The target is a DUF59 domain-containing protein from Pseudomonadota.

Target sequence: MAVKITIADDDVALDTGGIAVDAPLREKAIHALRNVYDPELPINIYDLGLIYGLEIDEAAAKAHITMTLTAPNCPVAEELPRQAQAAVAAATGFATTLKLTFDPPWNKNDLTLDVKLALGLL

Starting nanobody, numbered sequentially along its chain: QVQLQESGGGLVQAGSSLRLACAATGSISSIEVMGWYRQAPGKQRGMVAIIRSDGSTDYADSVKGRFTISRDNAKNTVYLQMNSLKPEDTATYYCHAQTSSRSGLEWNGYPYWGQGTQVTVSS

Predicted complex (target, then binder):
């Protein structure tokens, strides 16, 4: 279990399930992704910059996620994508697909200063 | 395909408890998430509680501390123990399951829903 870190005021999550029931589906999906953590890092996968794309088509009742990992040989390469897909599927109730890609590779230098400080990357 | 059968709803007074059950049959080995959603008249369907294949759980804020989700793997059944029920908990409760399958670098999930069971809480 990793220590959870909240990085920004508008990123200060309400408790799990604390988002409004009538909030837009995109906001619900992002909230769900902010509750998924890499087991080695104290930042959720959304704020860590692992989510390259999140597309929600309400008319088709479909969601699609494009994501990466911090490294191609990461030991969580199977589990973390599964958790991300399941989080969005549960938040939306939609059929949800996810593509894992390493192009572009994840770059720690693209993180905000707050996230870099939280991870000790400065 | 996955089939979901709910049971346990009813009419109760505020402060009472109920236990919902949802049994899954069919292609159940690929289920990664099971749980409960609810919809009251004039409201959107919303998540109440979920349990993932690794045993982790999530709850809506409005039910934390009062509701508990659990799973009996031998019966492929999830339960929702609802304590200290309030009139605001009145809704149709739907069992939900989400499958997950992987093909290379792609993961695909498909949602399944029960027919719903009514829970009515009188003051």
């Amino acid at each position: 279990m990793a220590v959870k870190i909240t990085i920004a005021d508008d990123d200060v999550a309400l408790d799990t399930g604390g988002i409004a029931v009538d909030a837009p589906l995109r906001e619900k999906a992002i909230h769900a992704l902010r509750n998924v953590y890499d087991p080695e890092l104290p930042i959720n996968i959304y704020d860590l910059g692992l989510i390259y794309g999140l597309e929600i088509d309400e008319a088709a009742a479909k969601a699609h996620i494009t994501m990466t990992l911090t490294a191609p040989n990461c030991p969580v390469a199977e589990e973390l994508p599964r958790q991300a897909q399941a989080a969005v599927a549960a938040a939306t109730g939609f059929a949800t697909t996810l593509k894992l890609t390493f192009d572009p590779p994840w770059n720690k230098n693209d993180l905000t200063l707050d996230v870099k400080l939280a991870l000790g990357l400065l | 395909q996955v089939q979901l059968q709910e049971s346990g709803g009813g009419l109760v007074q505020a402060g009472s408890s109920l236990r919902l059950a949802c049994a899954a049959t069919g292609s159940i080995s690929s289920i990664e998430v099971m749980g409960w959603y609810r919809q009251a008249p004039g409201k959107q369907r919303g998540m109440v509680a979920i349990i993932r294949s690794d045993g982790s759980t999530d709850y809506a804020d409005s039910v934390k501390g009062r509701f508990t989700i659990s799973r009996d793997n031998a019966k492929n059944t999830v339960y929702l123990q609802m304590n200290s029920l309030k009139p605001e908990d009145t809704a149709t409760y739907y069992c939900h399951a989400q499958t997950s399958s992987r093909s290379g670098l792609e993961w695909n999930g498909y949602p399944y829903w029960g027919q719903g069971t009514q829970v009515t809480v009188s003051s």

All structures and effects on binding described here come from computational prediction, not from laboratory measurement.

The first candidate, Trp107Tyr+Pro111Ala, is predicted to boost binding and becomes the reference, the design that subsequent replacements build on. In the binder's CDR3 loop, tyrosine covers less surface than tryptophan but keeps contact with target Pro81 and a backbone hydrogen bond to target Leu98. Alanine keeps only target Ala95 of proline's partners. Binder His96 and Asn108 gain contacts, so smaller side chains may let the loop settle differently, though neither replacement can be credited alone.

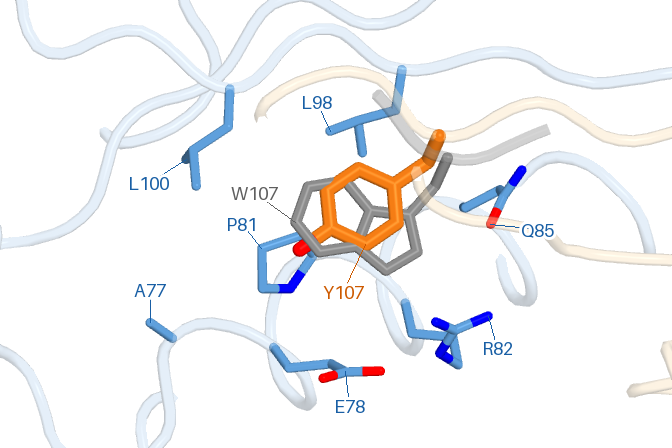
Trp107Tyr, with the old side chain gray, the new one orange, and target residues including Pro81 and Leu98 blue. In every panel, a dashed line is a polar contact in that particular model; the text follows the consensus of the predictions, so the two can differ.

Arg102His+Gly109Tyr is predicted to diminish binding sharply. It removes the arginine that forms a salt bridge with target Glu78 and puts a ring where glycine skims target Gln85 and Ala95 to Thr97. No reliable pose emerges, and either change could be responsible.

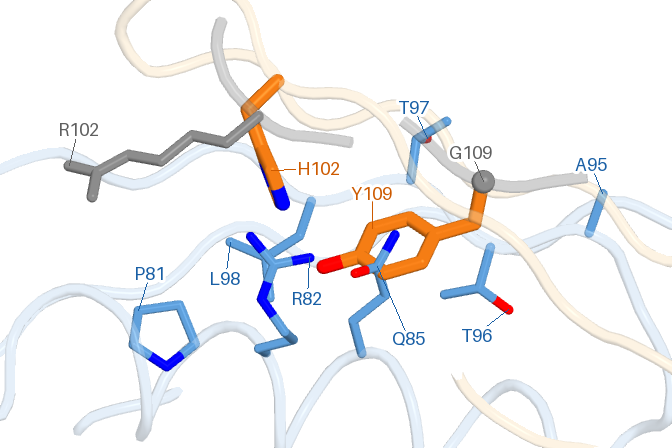
Arg102His+Gly109Tyr laid onto the reference pose, near target Arg82, Gln85 and Thr96.

Ala111Tyr is expected to diminish binding greatly. Alanine rests against target Ala95, whereas tyrosine leaves the binder without a dependable placement, suggesting too little room for an aromatic ring.

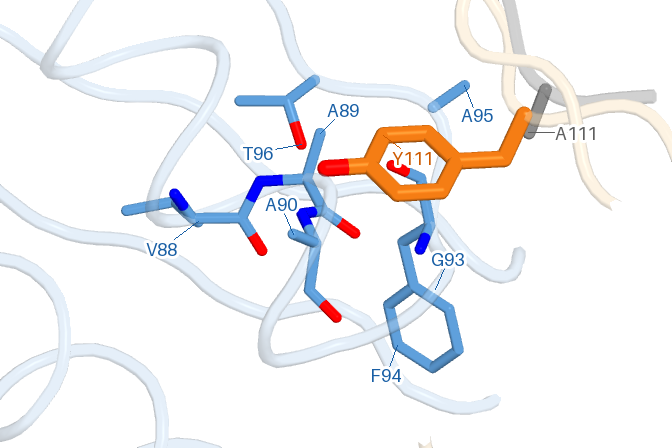
Ala111Tyr laid onto the reference pose, near target Gly93, Phe94 and Ala95.

Ser101Thr is predicted to boost binding and is carried forward. Threonine adds a methyl group to this CDR3 position, but both residues only graze target Arg82, so the contacts do not explain the gain.

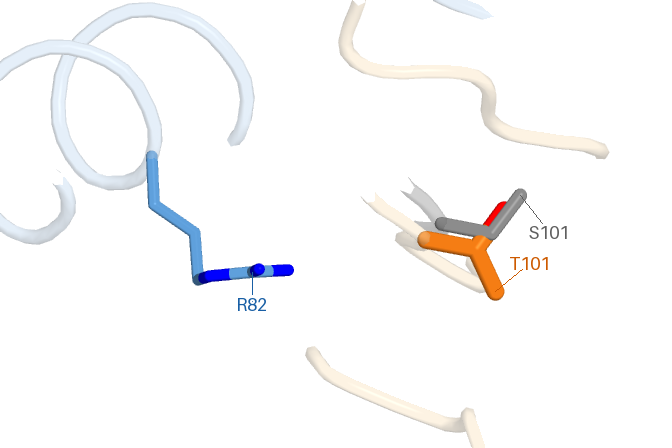
Ser101Thr beside target Arg82.

With Gly109His, predicted binding is severely diminished. Glycine lies close to target Gln85 and Thr96, and histidine yields no trustworthy pose. The loop probably needs glycine's small size or its backbone flexibility here.

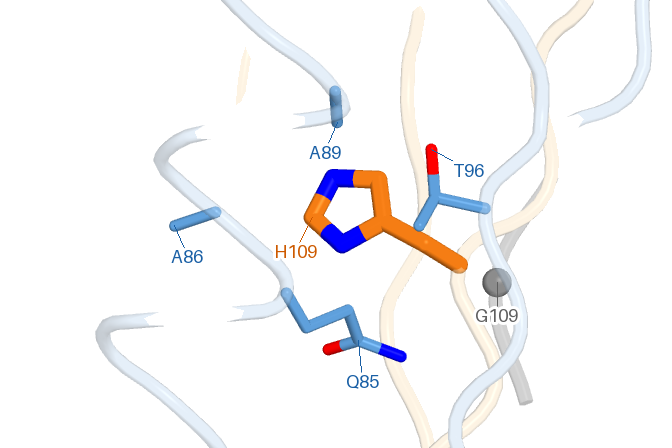
Gly109His with target Gln85, Ala89 and Thr96.

Arg102Glu+Gly109Ser is predicted to diminish binding steeply. The salt bridge partner of target Glu78 becomes a like charge, and the complex cannot be placed with confidence. Repulsion is plausible, but its effect cannot be separated from the serine's.

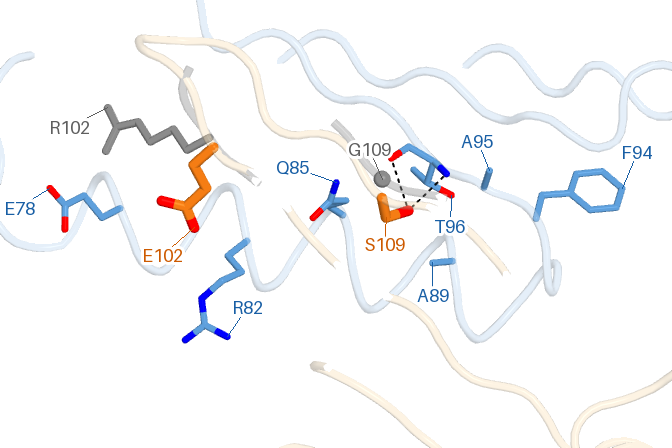
Arg102Glu+Gly109Ser with target Glu78, Gln85 and Thr96.

Ser100Ile+Tyr107Leu leaves predicted binding about the same, so the reference stands. Isoleucine trades serine's hydrogen bonds to target Arg82 and Gln85 for packing against Gln85. Leucine touches less than tyrosine but retains target Pro81 and the backbone bond to Leu98. New contacts with the target strand at Thr96, Thr97 and Lys99 may offset the losses.

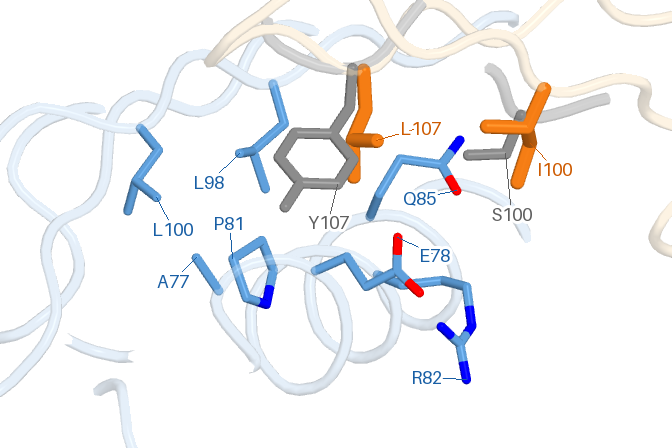
Ser100Ile+Tyr107Leu with target Pro81, Arg82, Gln85 and Leu98.

Gln98Trp, in CDR3, is predicted to diminish binding markedly. Tryptophan still meets target Ala89 and adds Gln85, but gives up glutamine's hydrogen bond to the target Phe94 backbone. Binder Val33, His96 and Ser100 also lose contacts, as though the bulky ring disturbs their fit.

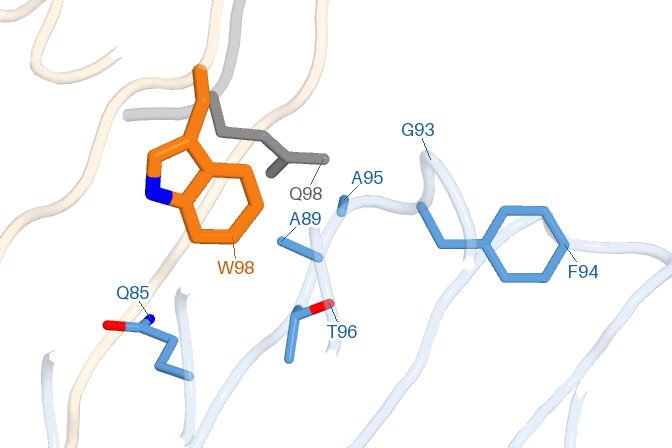
Gln98Trp with target Gln85, Ala89 and Phe94.

For Val33Leu+Gly109Asp, computed binding is greatly diminished. In the reference, CDR1 Val33 sits against target Ala86 while binder Gly109 brushes the target surface. Enlarging either could crowd the interface, but there is no reliable pose to show how.

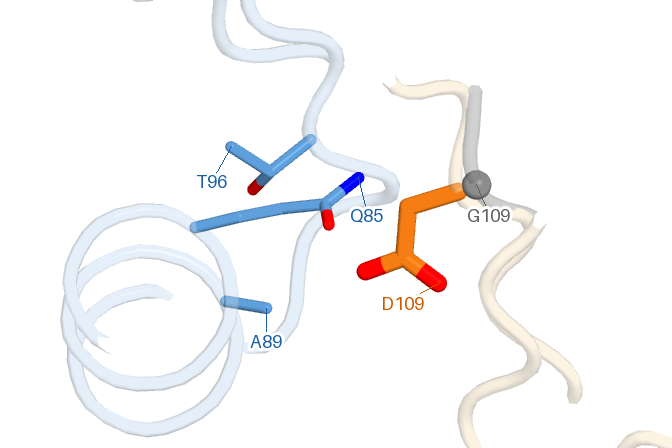
Gly109Asp with target Gln85, Ala89 and Thr96.

Ser100Asp is predicted to diminish binding heavily. Serine hydrogen-bonds to target Arg82 and Gln85, and although aspartate might seem a natural partner for arginine, no convincing pose results. Since isoleucine is tolerated alongside Tyr107Leu, the cost may lie in burying a charge more than in losing the hydroxyl.

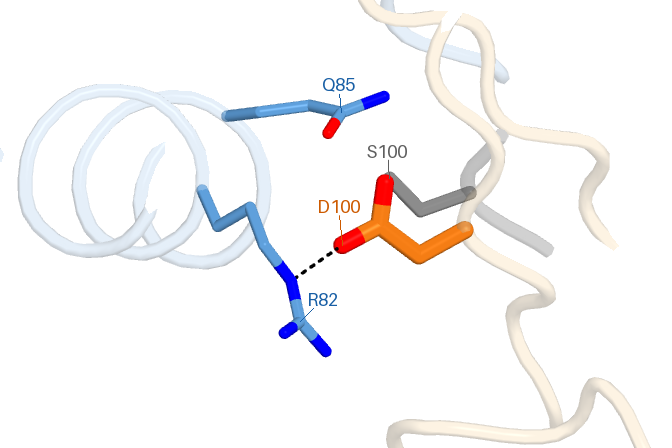
Ser100Asp with target Arg82 and Gln85.

Thr101Ser+Leu105Arg is expected to diminish binding. Binder Leu105 lies against target Leu100 and shares a backbone hydrogen bond with it; arginine loses both interactions and meets target Phe102 instead. Binder Ser100 also releases target Arg82. Because this candidate undoes the favorable threonine, arginine may not account for the whole loss.

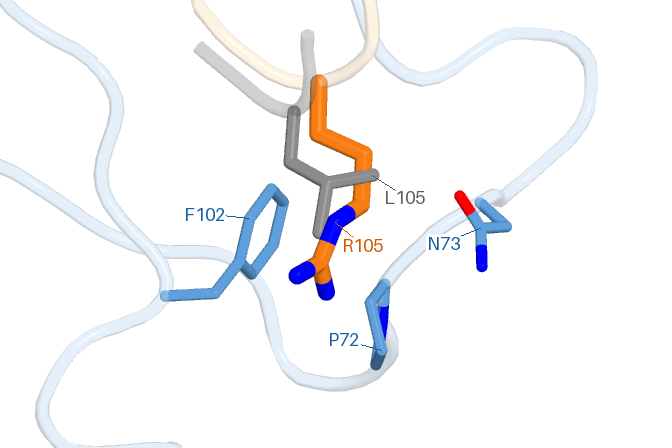
Leu105Arg near target Pro72, Asn73 and Phe102, with the old binder laid onto the new pose.

Asp58Tyr+Gly109Ala is predicted to diminish binding sharply. CDR2 position 58 makes no lasting contact either way, and alanine, like glycine, only brushes the target. Yet binder His96 loses target Gly93, and binder Ser100 loses its backbone bond to target Arg82. Even a methyl group at 109 may unsettle the loop, although that change is not isolated.

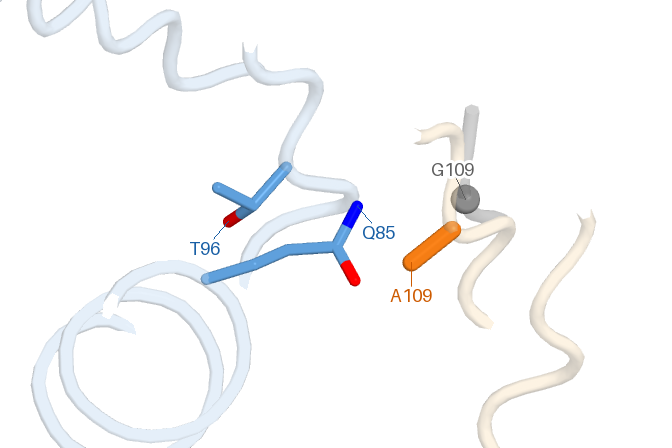
Gly109Ala with target Gln85 and Thr96.

Arg102Asp on its own greatly diminishes predicted binding. A short, negative side chain replaces the long, positive one that pairs with target Glu78, and the pose becomes uncertain. This single change supports the inference that charge pairing matters here.

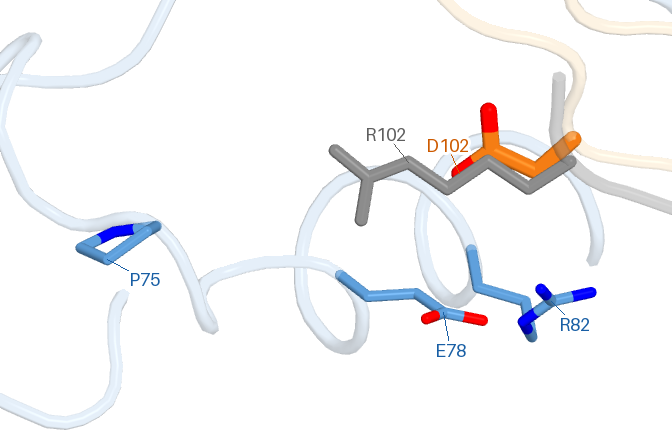
Arg102Asp laid onto the reference pose, near target Pro75, Glu78 and Arg82.

Arg52Phe+Asp54Gly is predicted to boost binding, and both replacements join the reference. Neither old CDR2 residue holds a steady contact, nor does the new glycine, but phenylalanine settles onto target Ala86 and Ala90. These small, nonpolar helix residues suit a flat hydrophobic ring, making it the likelier, though unproven, contributor. Binder Tyr107 also gains a hydrogen bond to the target Ala77 backbone.

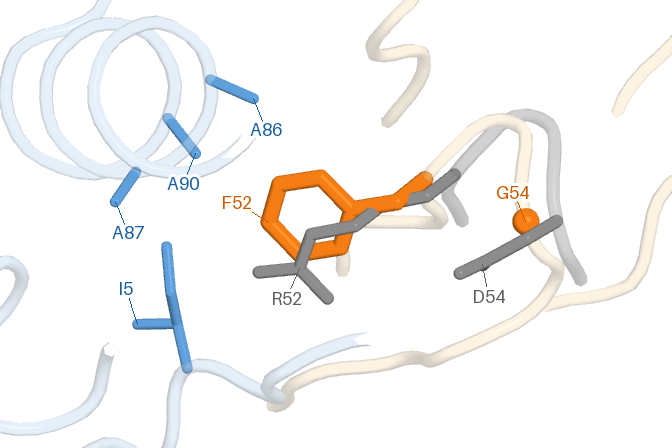
Arg52Phe+Asp54Gly with target Ile5, Ala86, Ala87 and Ala90.

Ser56Gly is predicted to leave binding essentially unchanged and is not kept. Neither residue at this CDR2 position engages the target consistently, so the hydroxyl appears dispensable.

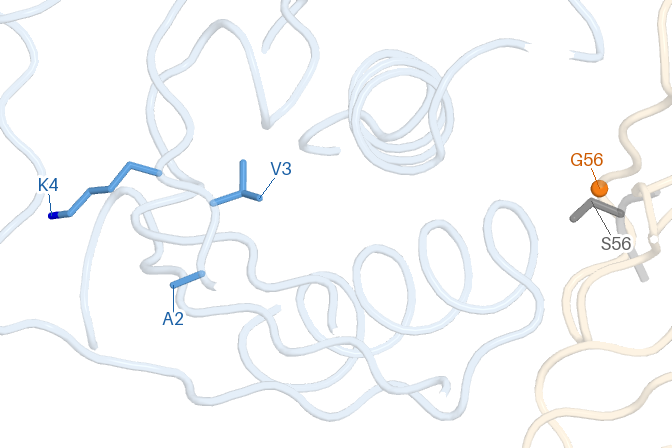
Ser56Gly with target Ala2, Val3 and Lys4.

With Ser56Gln+Ala111Leu, modelled binding is strongly diminished. Glutamine finds no steady partner, while leucine extends alanine's contact with target Ala95 to Phe94. However, binder Val33, Tyr37 and Ile50 lose their packing against target Ala86, Gly93 and Ala90, respectively. Extra bulk at 111 may prop that part of the interface apart.

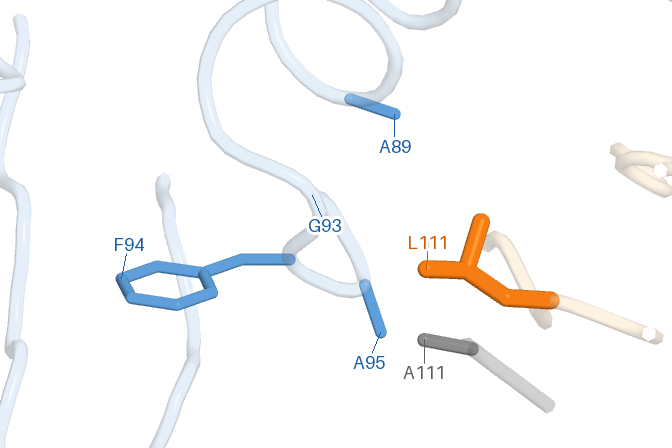
Ala111Leu with target Gly93, Phe94 and Ala95.

Gly109Arg is predicted to diminish binding severely. Arginine reaches target Gln85, Ala86, Ala89 and Thr96, but the pose shifts, and binder Glu32, Val33 and Ile50 lose contact with the target helix. The new contacts apparently cannot make up for the original fit.

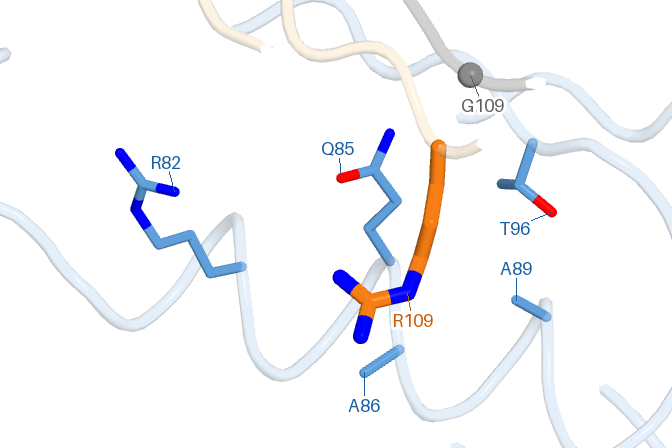
Gly109Arg with target Gln85, Ala86, Ala89 and Thr96.

Leu105Val+Asn108Asp makes little difference to predicted binding, and the reference is retained. Valine preserves both the packing and the backbone bond with target Leu100. Binder position 108 still bonds to target Gln85 through its backbone, which may explain why its side chain can change.

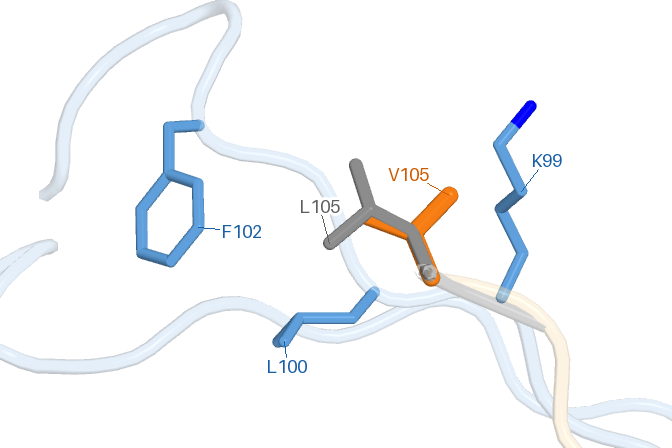
Leu105Val with target Lys99, Leu100 and Phe102.

The best design overall carries Arg52Phe+Asp54Gly+Ser101Thr+Trp107Tyr+Pro111Ala. Together these replacements are predicted to boost binding greatly over the starting nanobody, with a confidently modelled interface.

Final sequence: QVQLQESGGGLVQAGSSLRLACAATGSISSIEVMGWYRQAPGKQRGMVAIIFSGGSTDYADSVKGRFTISRDNAKNTVYLQMNSLKPEDTATYYCHAQTSTRSGLEYNGYAYWGQGTQVTVSS

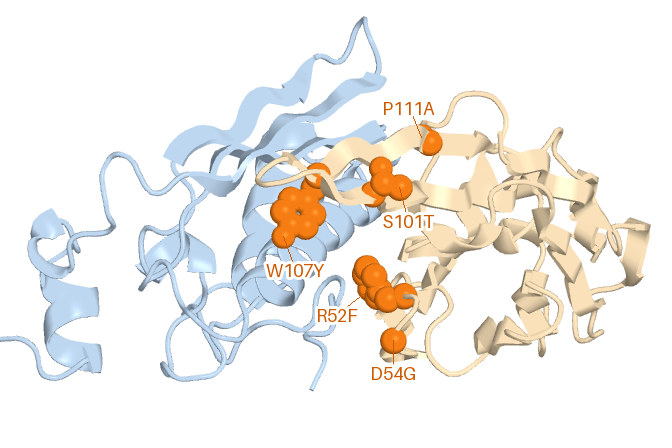
The final complex, with the target pale blue, the binder pale orange, and side chains that differ from the start as orange spheres.

Against this target, the predictions favor a binder that holds both a helix and its neighboring strand. Along the strand, binder positions 105 and 107 make backbone hydrogen bonds with target Leu100 and Leu98. Leucine or valine suits 105, while tyrosine at 107 also packs against the helix and hydrogen-bonds to it. On the polar part of that helix, the predictions favor binder Arg102 opposite target Glu78, and an uncharged residue such as Ser100 beside target Arg82 and Gln85. The target's Ala86 and Ala90 call for hydrophobic cover, supplied by binder Val33, Ile50 and Phe52.

Elsewhere in the binder, the predictions favor glutamine at 98, threonine at 101, alanine at 111 and, most consistently, glycine at 109. They argue against negative charge at 100 or 102, bulky side chains at 98 or 111, and any added contact that displaces the rest of the interface.